The target is a BspA family leucine-rich repeat surface protein from Vibrio, or possibly one domain of it. Its site combines a largely nonpolar patch of phenylalanine, proline and methionine with a more polar, acidic flank.

Target sequence: MKKTIIALSLMAGIANAQQFVAVINAKYTTKEPQAPQPPVHQCVGDQLTRAELDVLIANGDDVTKACVGEIEDFSFLLTGYPQFNQDISNWDMSSAKNLSNFMTQPMAQDPDFDIDISNWDVSNVENFDMFLYVNLDYPHDLSSWDTSSATTWLDFYYKGFFQAPIEHIPPKFR

Starting minibinder, 66 residues: MKVEDVLGFENLRESLNMLKAFVHYYPANGKLTAEQKDELLALVDEAKENPKLKKKIVDKIKEYTQ

Computed backbone of the complex, before any changes:
Amino acid sequence: MKKTIIALSLMAGIANAQQFVAVINAKYTTKEPQAPQPPVHQCVGDQLTRAELDVLIANGDDVTKACVGEIEDFSFLLTGYPQFNQDISNWDMSSAKNLSNFMTQPMAQDPDFDIDISNWDVSNVENFDMFLYVNLDYPHDLSSWDTSSATTWLDFYYKGFFQAPIEHIPPKFR
Amino acid sequence: MKVEDVLGFENLRESLNMLKAFVHYYPANGKLTAEQKDELLALVDEAKENPKLKKKIVDKIKEYTQ
């Protein structure tokens, strides 16, 4: 939560300390009562199939709030789109089973993707093959990922050439 | 790299992953039709149990993308 302190220079206009305290308390109370919080993965529109998501990406459409919570196969999603760098950090990945080659580019060597996806729920992902293989300097720490469902992670990163700290790689895949 | 370079990979899964990357890459650049993509992905799946299909897949990718 970003704390914003608003300095009030109304001391001359406040008749007594009680009024000043009330004004300051109204500014510094953390939260008003509010409606129930919506789900963590708020998205706009209908749940997408993988094929529908492919079309949106191919068109260059804004997918930052796409409803992807029912998609299991994210393999090769960004292949062919090396300049894709939309903020997809808030995607609901809880149904994902396959992340293999998510951003692999056979002809382009360095995808632009640098979005912090460390908070993705990858607990059901089984296939992590080549996830960071072509992204040699991916800057975010993925070591907290729950990789307990992983059955394969061939070349998760390019060993010997990966330029970010090895500590950013999930311990199981090192 | 060129698609035929995949034939030099020693690891079958690595080679099949890279073949899939080519098959996904070319439609994004308008060089494969959706039908050609589906055909090639099916052949890659068969190649898991029949590795000699790798050359057939490479040859088809080269034919379709010329």
């Amino acid at each position: 939560m970003k704390k914003t302190i608003i300095a009030l220079s109304l001391m001359a206009g406040i008749a007594n300390a009680q009024q000043f305290v009330a004004v300051i308390n109204a500014k510094y109370t953390t939260k008003e009562p509010q409606a129930p919080q919506p789900p963590v993965h708020q998205c706009v529109g209908d749940q997408l199939t993988r094929a529908e998501l492919d079309v949106l990406i191919a068109n260059g459409d804004d997918v930052t709030k796409a409803c992807v919570g029912e998609i299991e196969d994210f393999s090769f999603l960004l292949t062919g789109y090396p300049q894709f760098n939309q903020d997809i950090s808030n995607w609901d990945m809880s149904s994902a089973k396959n992340l293999s080659n998510f951003m692999t580019q056979p002809m382009a060597q360095d995808p632009d993707f640098d979005i912090d996806i460390s908070n993705w729920d990858v607990s059901n992902v089984e296939n992590f093959d080549m996830f960071l293989y072509v992204n040699l300097d991916y800057p975010h720490d993925l070591s907290s990922w729950d990789t307990s469902s992983a059955t394969t992670w061939l070349d998760f990163y390019y060993k010997g050439f990966f330029q970010a700290p090895i500590e950013h790689i999930p311990p199981k895949f090192r | 790299m060129k698609v035929e370079d995949v034939l030099g990979f020693e690891n079958l899964r690595e080679s099949l992953n890279m073949l899939k990357a080519f098959v996904h890459y070319y439609p994004a650049n308008g060089k494969l039709t959706a039908e050609q993509k589906d055909e090639l992905l099916a052949l890659v799946d068969e190649a898991k149990e029949n590795p000699k299909l790798k050359k057939k897949i490479v040859d088809k990718i080269k034919e379709y993308t010329q």

The binder meets this site through its second helix. Each candidate is made from the parent sequence, the best design so far, and compared with it. All structures and binding effects are predictions from modelled interfaces, not measurements.

## Candidate 1: positions 1 and 17

The predicted outcome of changing Met1 to Phe and Asn17 to Ser is a large loss. In the parent, Asn17 hydrogen-bonds to target Asn101 and Asp129 and rests against Met130, while the binder's Met1 grazes target Pro106 and Met107. Serine may be too short to keep those bonds, but the candidate cannot be placed reliably, and either change could be responsible.

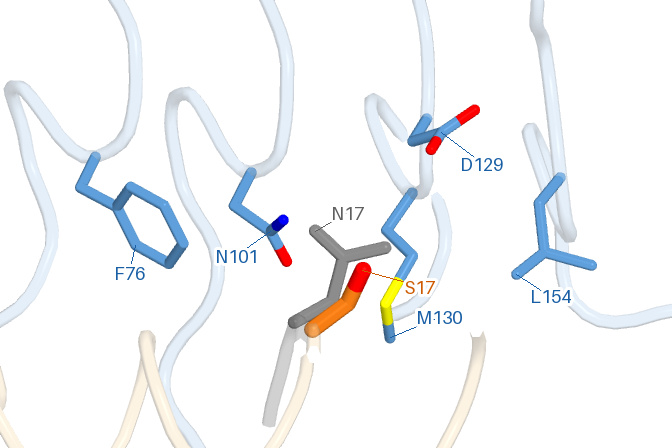
Asn17 to Ser, with the old side chain in gray, the new in orange, and target residues including Asn101, Asp129 and Met130 in blue. Here and below, any dashes link polar atoms that lie close in one sampled model; the text counts only contacts that most of the models share.

## Candidate 2: positions 22 and 25

With Phe22 to Asn and Tyr25 to Glu, the binder is expected to bind far less strongly. Both original rings lie against target Pro106 and Met107, and Tyr25 also covers target Gly80. No dependable bound arrangement emerges, plausibly because polar and charged side chains suit this nonpolar surface poorly.

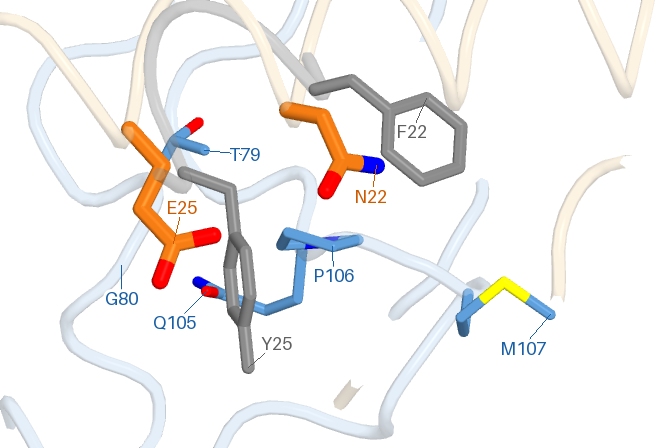
Phe22 to Asn and Tyr25 to Glu beside target Gly80, Pro106 and Met107.

## Candidate 3: positions 13 and 25

The variant with Arg13 to Lys and Tyr25 to Leu is modelled as about as good a binder as the parent, which is retained. Like arginine, lysine forms a salt bridge to target Asp129, hydrogen-bonds to Thr152 and touches Leu154. Leucine loses target Gly80 but still covers Pro106 and Met107, suggesting that a ring is not essential here. Binder Glu14 also gains a hydrogen bond to target Tyr133.

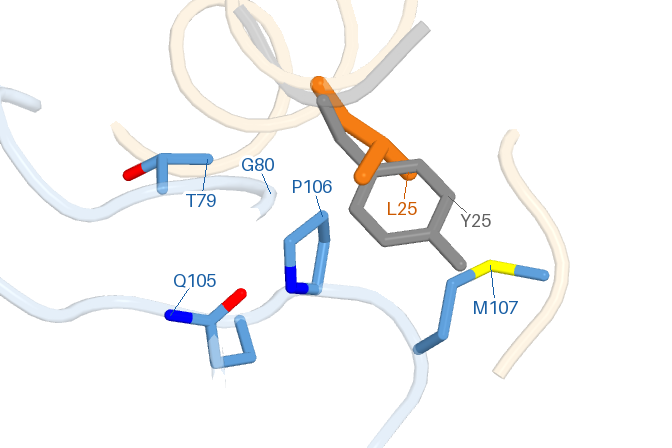
Tyr25 to Leu near target Gly80, Pro106 and Met107.

## Candidate 4: position 21

Changing Ala21 to Arg makes predicted binding much weaker. The alanine methyl group nestles against target Phe76 and Pro106 in the middle of the interface. A long, charged side chain probably does not fit there, although there is no trustworthy model of the new complex.

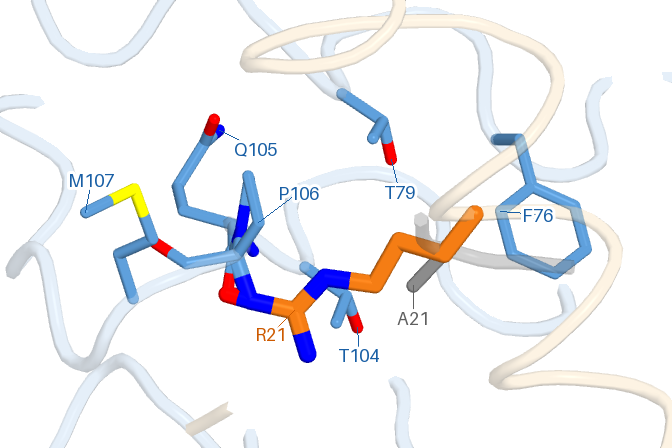
Ala21 to Arg among target Phe76, Thr104 and Pro106.

## Candidate 5: position 24

For His24 to Tyr, computed binding improves, and the change enters the parent sequence. Both residues lean on target Phe76 and Thr79, so the contacts alone do not explain the gain. The larger tyrosine ring may cover the same surface more fully.

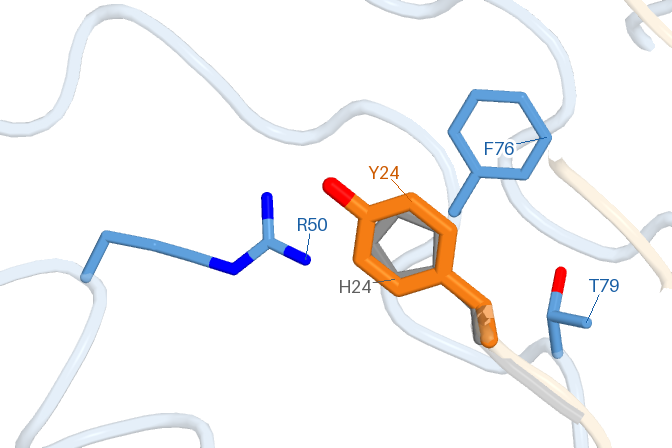
His24 to Tyr with target Arg50, Phe76 and Thr79.

## Candidate 6: position 13

Given Arg13 to Lys alone, the binder is predicted to bind about as before, and arginine stays. The lysine amine preserves the salt bridge to target Asp129 and the hydrogen bond to Thr152, and its chain still meets Leu154. The two positive residues appear interchangeable.

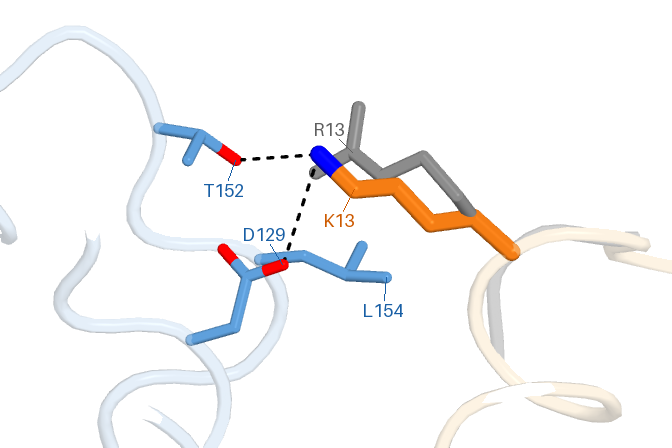
Arg13 to Lys beside target Asp129, Thr152 and Leu154.

## Candidate 7: position 13

The modelled outcome for Arg13 to Glu is roughly neutral, and the parent is unchanged. Glutamate gives up the bonds to target Asp129 and Thr152 and only brushes Leu154. The contacts do not account for this tolerance of a reversed charge, which suggests that the salt bridge contributes little overall.

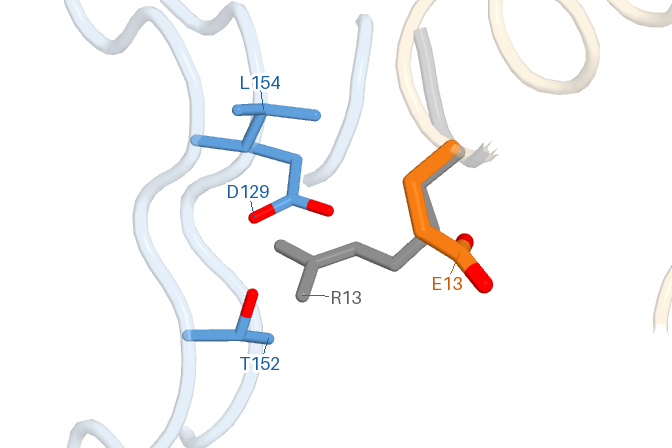
Arg13 to Glu beside target Asp129, Thr152 and Leu154.

## Candidate 8: position 11

If Asn11 is changed to Phe, the binder is expected to bind far less strongly. Asn11 sits in the loop before the second helix and makes only glancing contact with target Leu154, too little to explain the loss. The candidate has no well-defined placement; perhaps the bulky ring disturbs the loop.

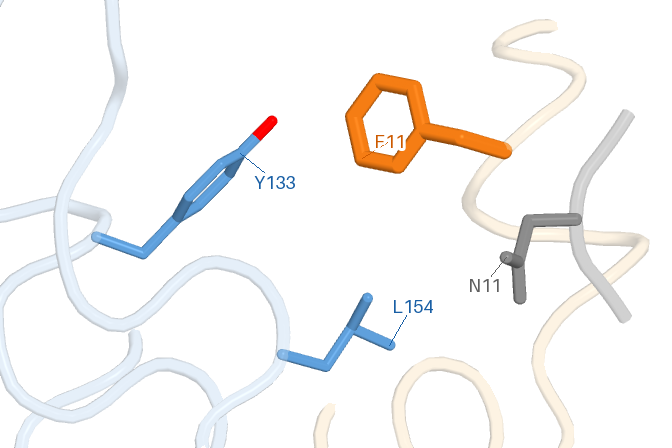
Asn11 to Phe, overlaid on the parent's pose, near target Tyr133 and Leu154.

## Candidate 9: positions 11 and 14

The variant with Asn11 to Leu and Glu14 to Lys is predicted to be a far worse binder than the parent. Glu14 lies near the similarly negative target Asp155, so lysine could in principle replace repulsion with attraction. Yet no reliable complex results. Losing Asn11 may outweigh any benefit, but the two effects are not separated.

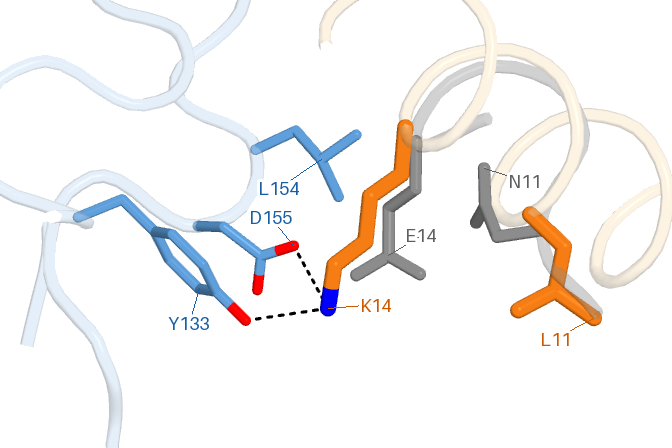
Asn11 to Leu and Glu14 to Lys near target Tyr133, Leu154 and Asp155.

## Candidate 10: positions 14 and 21

Together, Glu14 to Asn and Ala21 to Phe make computed binding much weaker. Asparagine removes the negative charge near target Asp155, while phenylalanine puts a ring where a methyl group met target Phe76 and Pro106. Crowding at position 21 would fit the earlier arginine result, although the bound geometry is uncertain and either change may contribute.

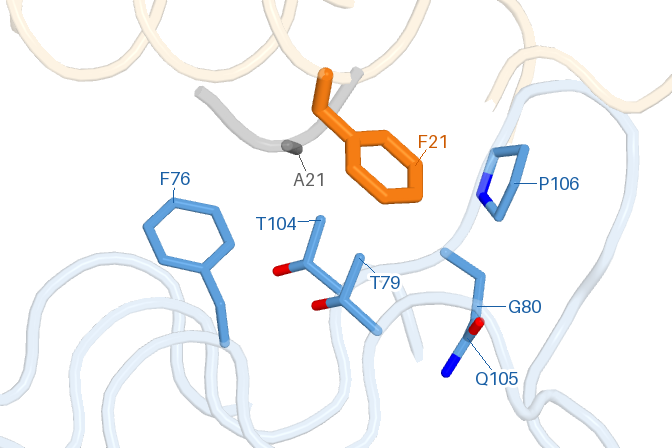
Ala21 to Phe among target Phe76, Thr79 and Pro106.

## Candidate 11: positions 11, 14 and 20

With Asn11 to Tyr, Glu14 to His and Lys20 to Tyr, predicted binding deteriorates sharply. The original residues lie by target Leu154, Asp155 and Phe76, respectively, and the new rings cannot be positioned with confidence. The result is consistent with a need for Asn11 but does not isolate it.

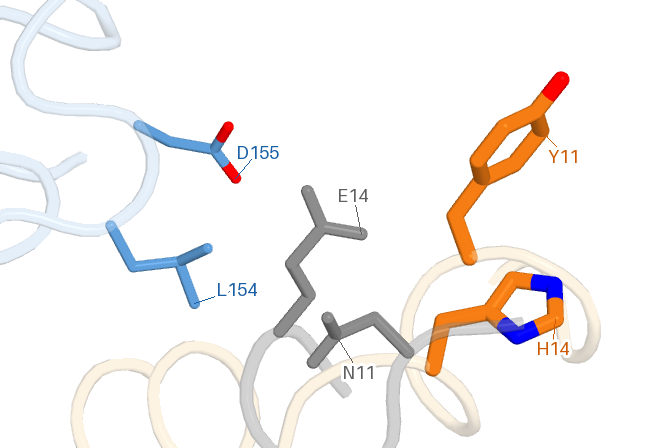
Asn11 to Tyr and Glu14 to His, overlaid on the parent's pose, near target Leu154 and Asp155.

## Candidate 12: positions 17 and 26

Given Asn17 to Leu and Tyr26 to Phe, the binder is expected to bind better, and both changes are carried forward. Leu17 gives up a hydrogen bond to target Asn101 and lies against Asp129 and Met130. Binder Met18 now also reaches target Met130, and binder Arg13 settles against target Thr152. Position 26 loses its faint contact with target Met107. Improved nonpolar packing around Met130 is a plausible cause, though neither change is tested alone.

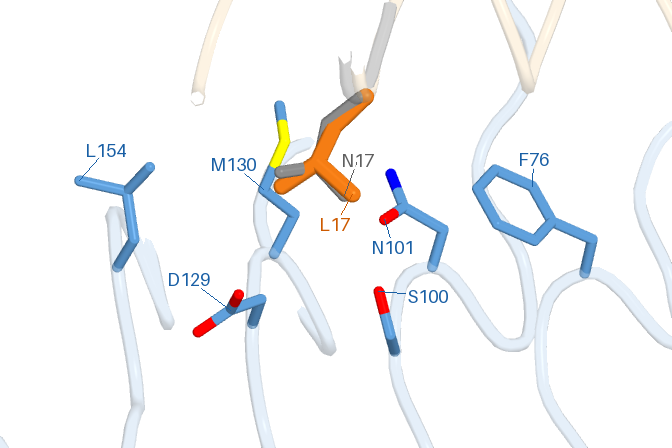
Asn17 to Leu among target Asn101, Asp129 and Met130.

## Candidate 13: position 10

The computed outcome for Glu10 to Asp is about even, so glutamate remains. This loop change keeps the charge while shortening the side chain, and neither residue engages the target consistently.

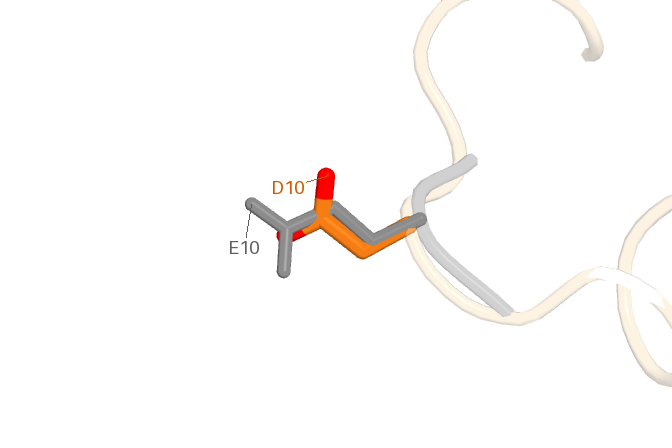
Glu10 to Asp, with no target residue close enough to draw.

## Candidate 14: positions 13, 44 and 52

With Arg13 to Lys, Val44 to Ile and Lys52 to Glu, the binder is predicted to bind more strongly, and all three join the parent sequence. Lys13 keeps the links to target Asp129, Thr152 and Leu154, with less packing against Thr152. Positions 44 and 52, in the third and fourth helices, make no lasting target contact before or after. Since lysine alone was neutral earlier, the gain may arise within the binder's fold; the contacts do not explain it.

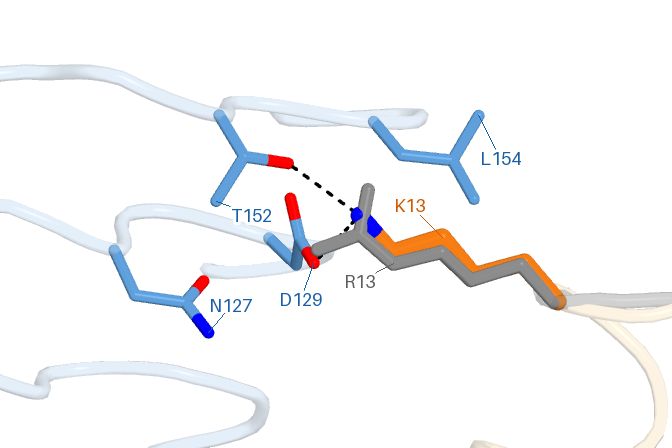
Arg13 to Lys with target Asn127, Asp129, Thr152 and Leu154.

## Candidate 15: positions 9 and 27

The variant with Phe9 to Met and Pro27 to His is modelled as a better binder and becomes the parent. Neither position holds a steady contact with the target in either version, so any explanation is indirect. Removing proline may relax the end of the second helix, or methionine may suit the loop at position 9 better.

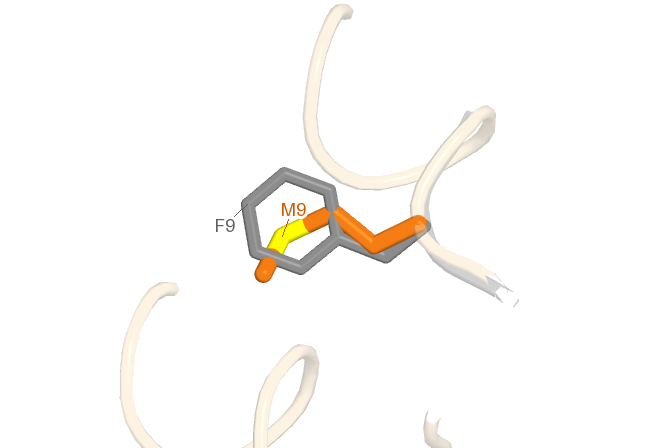
Phe9 to Met, with no target residue near enough to show.

## Candidate 16: positions 1, 22 and 28

Changing Met1 to Val, Phe22 to Val and Ala28 to Leu makes predicted binding much weaker, and the parent stands. Position 1 trades a backbone hydrogen bond to target Pro106 for contact with Ala108. Val22 keeps target Pro106 but loses Met107, and Leu28 keeps target Tyr81 but loses Gly80.

Binder Met18, Tyr24 and Tyr25 also lose target Met130, Thr79 and Gly80, respectively, while binder Glu14 gains target Met130 and binder Leu17 gains target Phe76. This pattern suggests that the helix shifts, though no single change can be blamed.

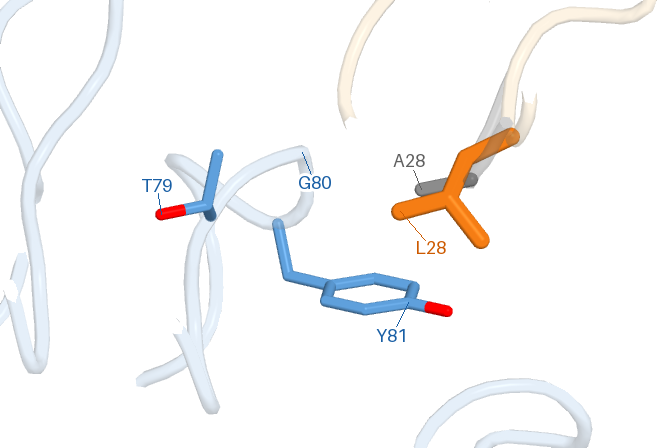
Ala28 to Leu beside target Thr79, Gly80 and Tyr81.

## The resulting design and the target's preferences

Candidate 15 is the best overall and is predicted to bind far better than the starting design, with a confidently modelled interface. It carries Met9, Lys13, Leu17, Tyr24, Phe26, His27, Ile44 and Glu52.

Final sequence: MKVEDVLGMENLKESLLMLKAFVYYFHANGKLTAEQKDELLALIDEAKENPELKKKIVDKIKEYTQ

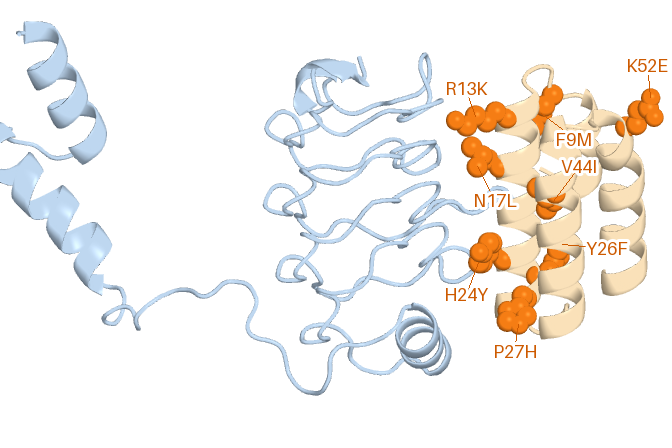
The final complex, with the target in pale blue, the binder in pale orange and side chains that differ from the start as orange spheres.

The predictions favor a helix with a largely nonpolar face. Binder Leu17 and Met18 cover target Met130, binder Phe22 and Tyr25 cover target Pro106 and Met107, and tyrosine is preferred to histidine at position 24, against target Phe76 and Thr79. Leucine appears tolerable at 25. Small alanines at 21 and 28 seem to let the helix sit close, and the backbone of Met1 adds a hydrogen bond. At the polar edge, position 13 accepts arginine, lysine or even glutamate.

The predictions disfavor bulk at position 21 and large nonpolar or aromatic replacements for Asn11, despite its marginal contact. Evidence from combined changes also cautions against polar residues at 22 and 25, a smaller side chain at 22, a larger one at 28, and replacing Met1. Positions away from the interface are worth varying too, since they can improve predicted binding without steadily touching the target.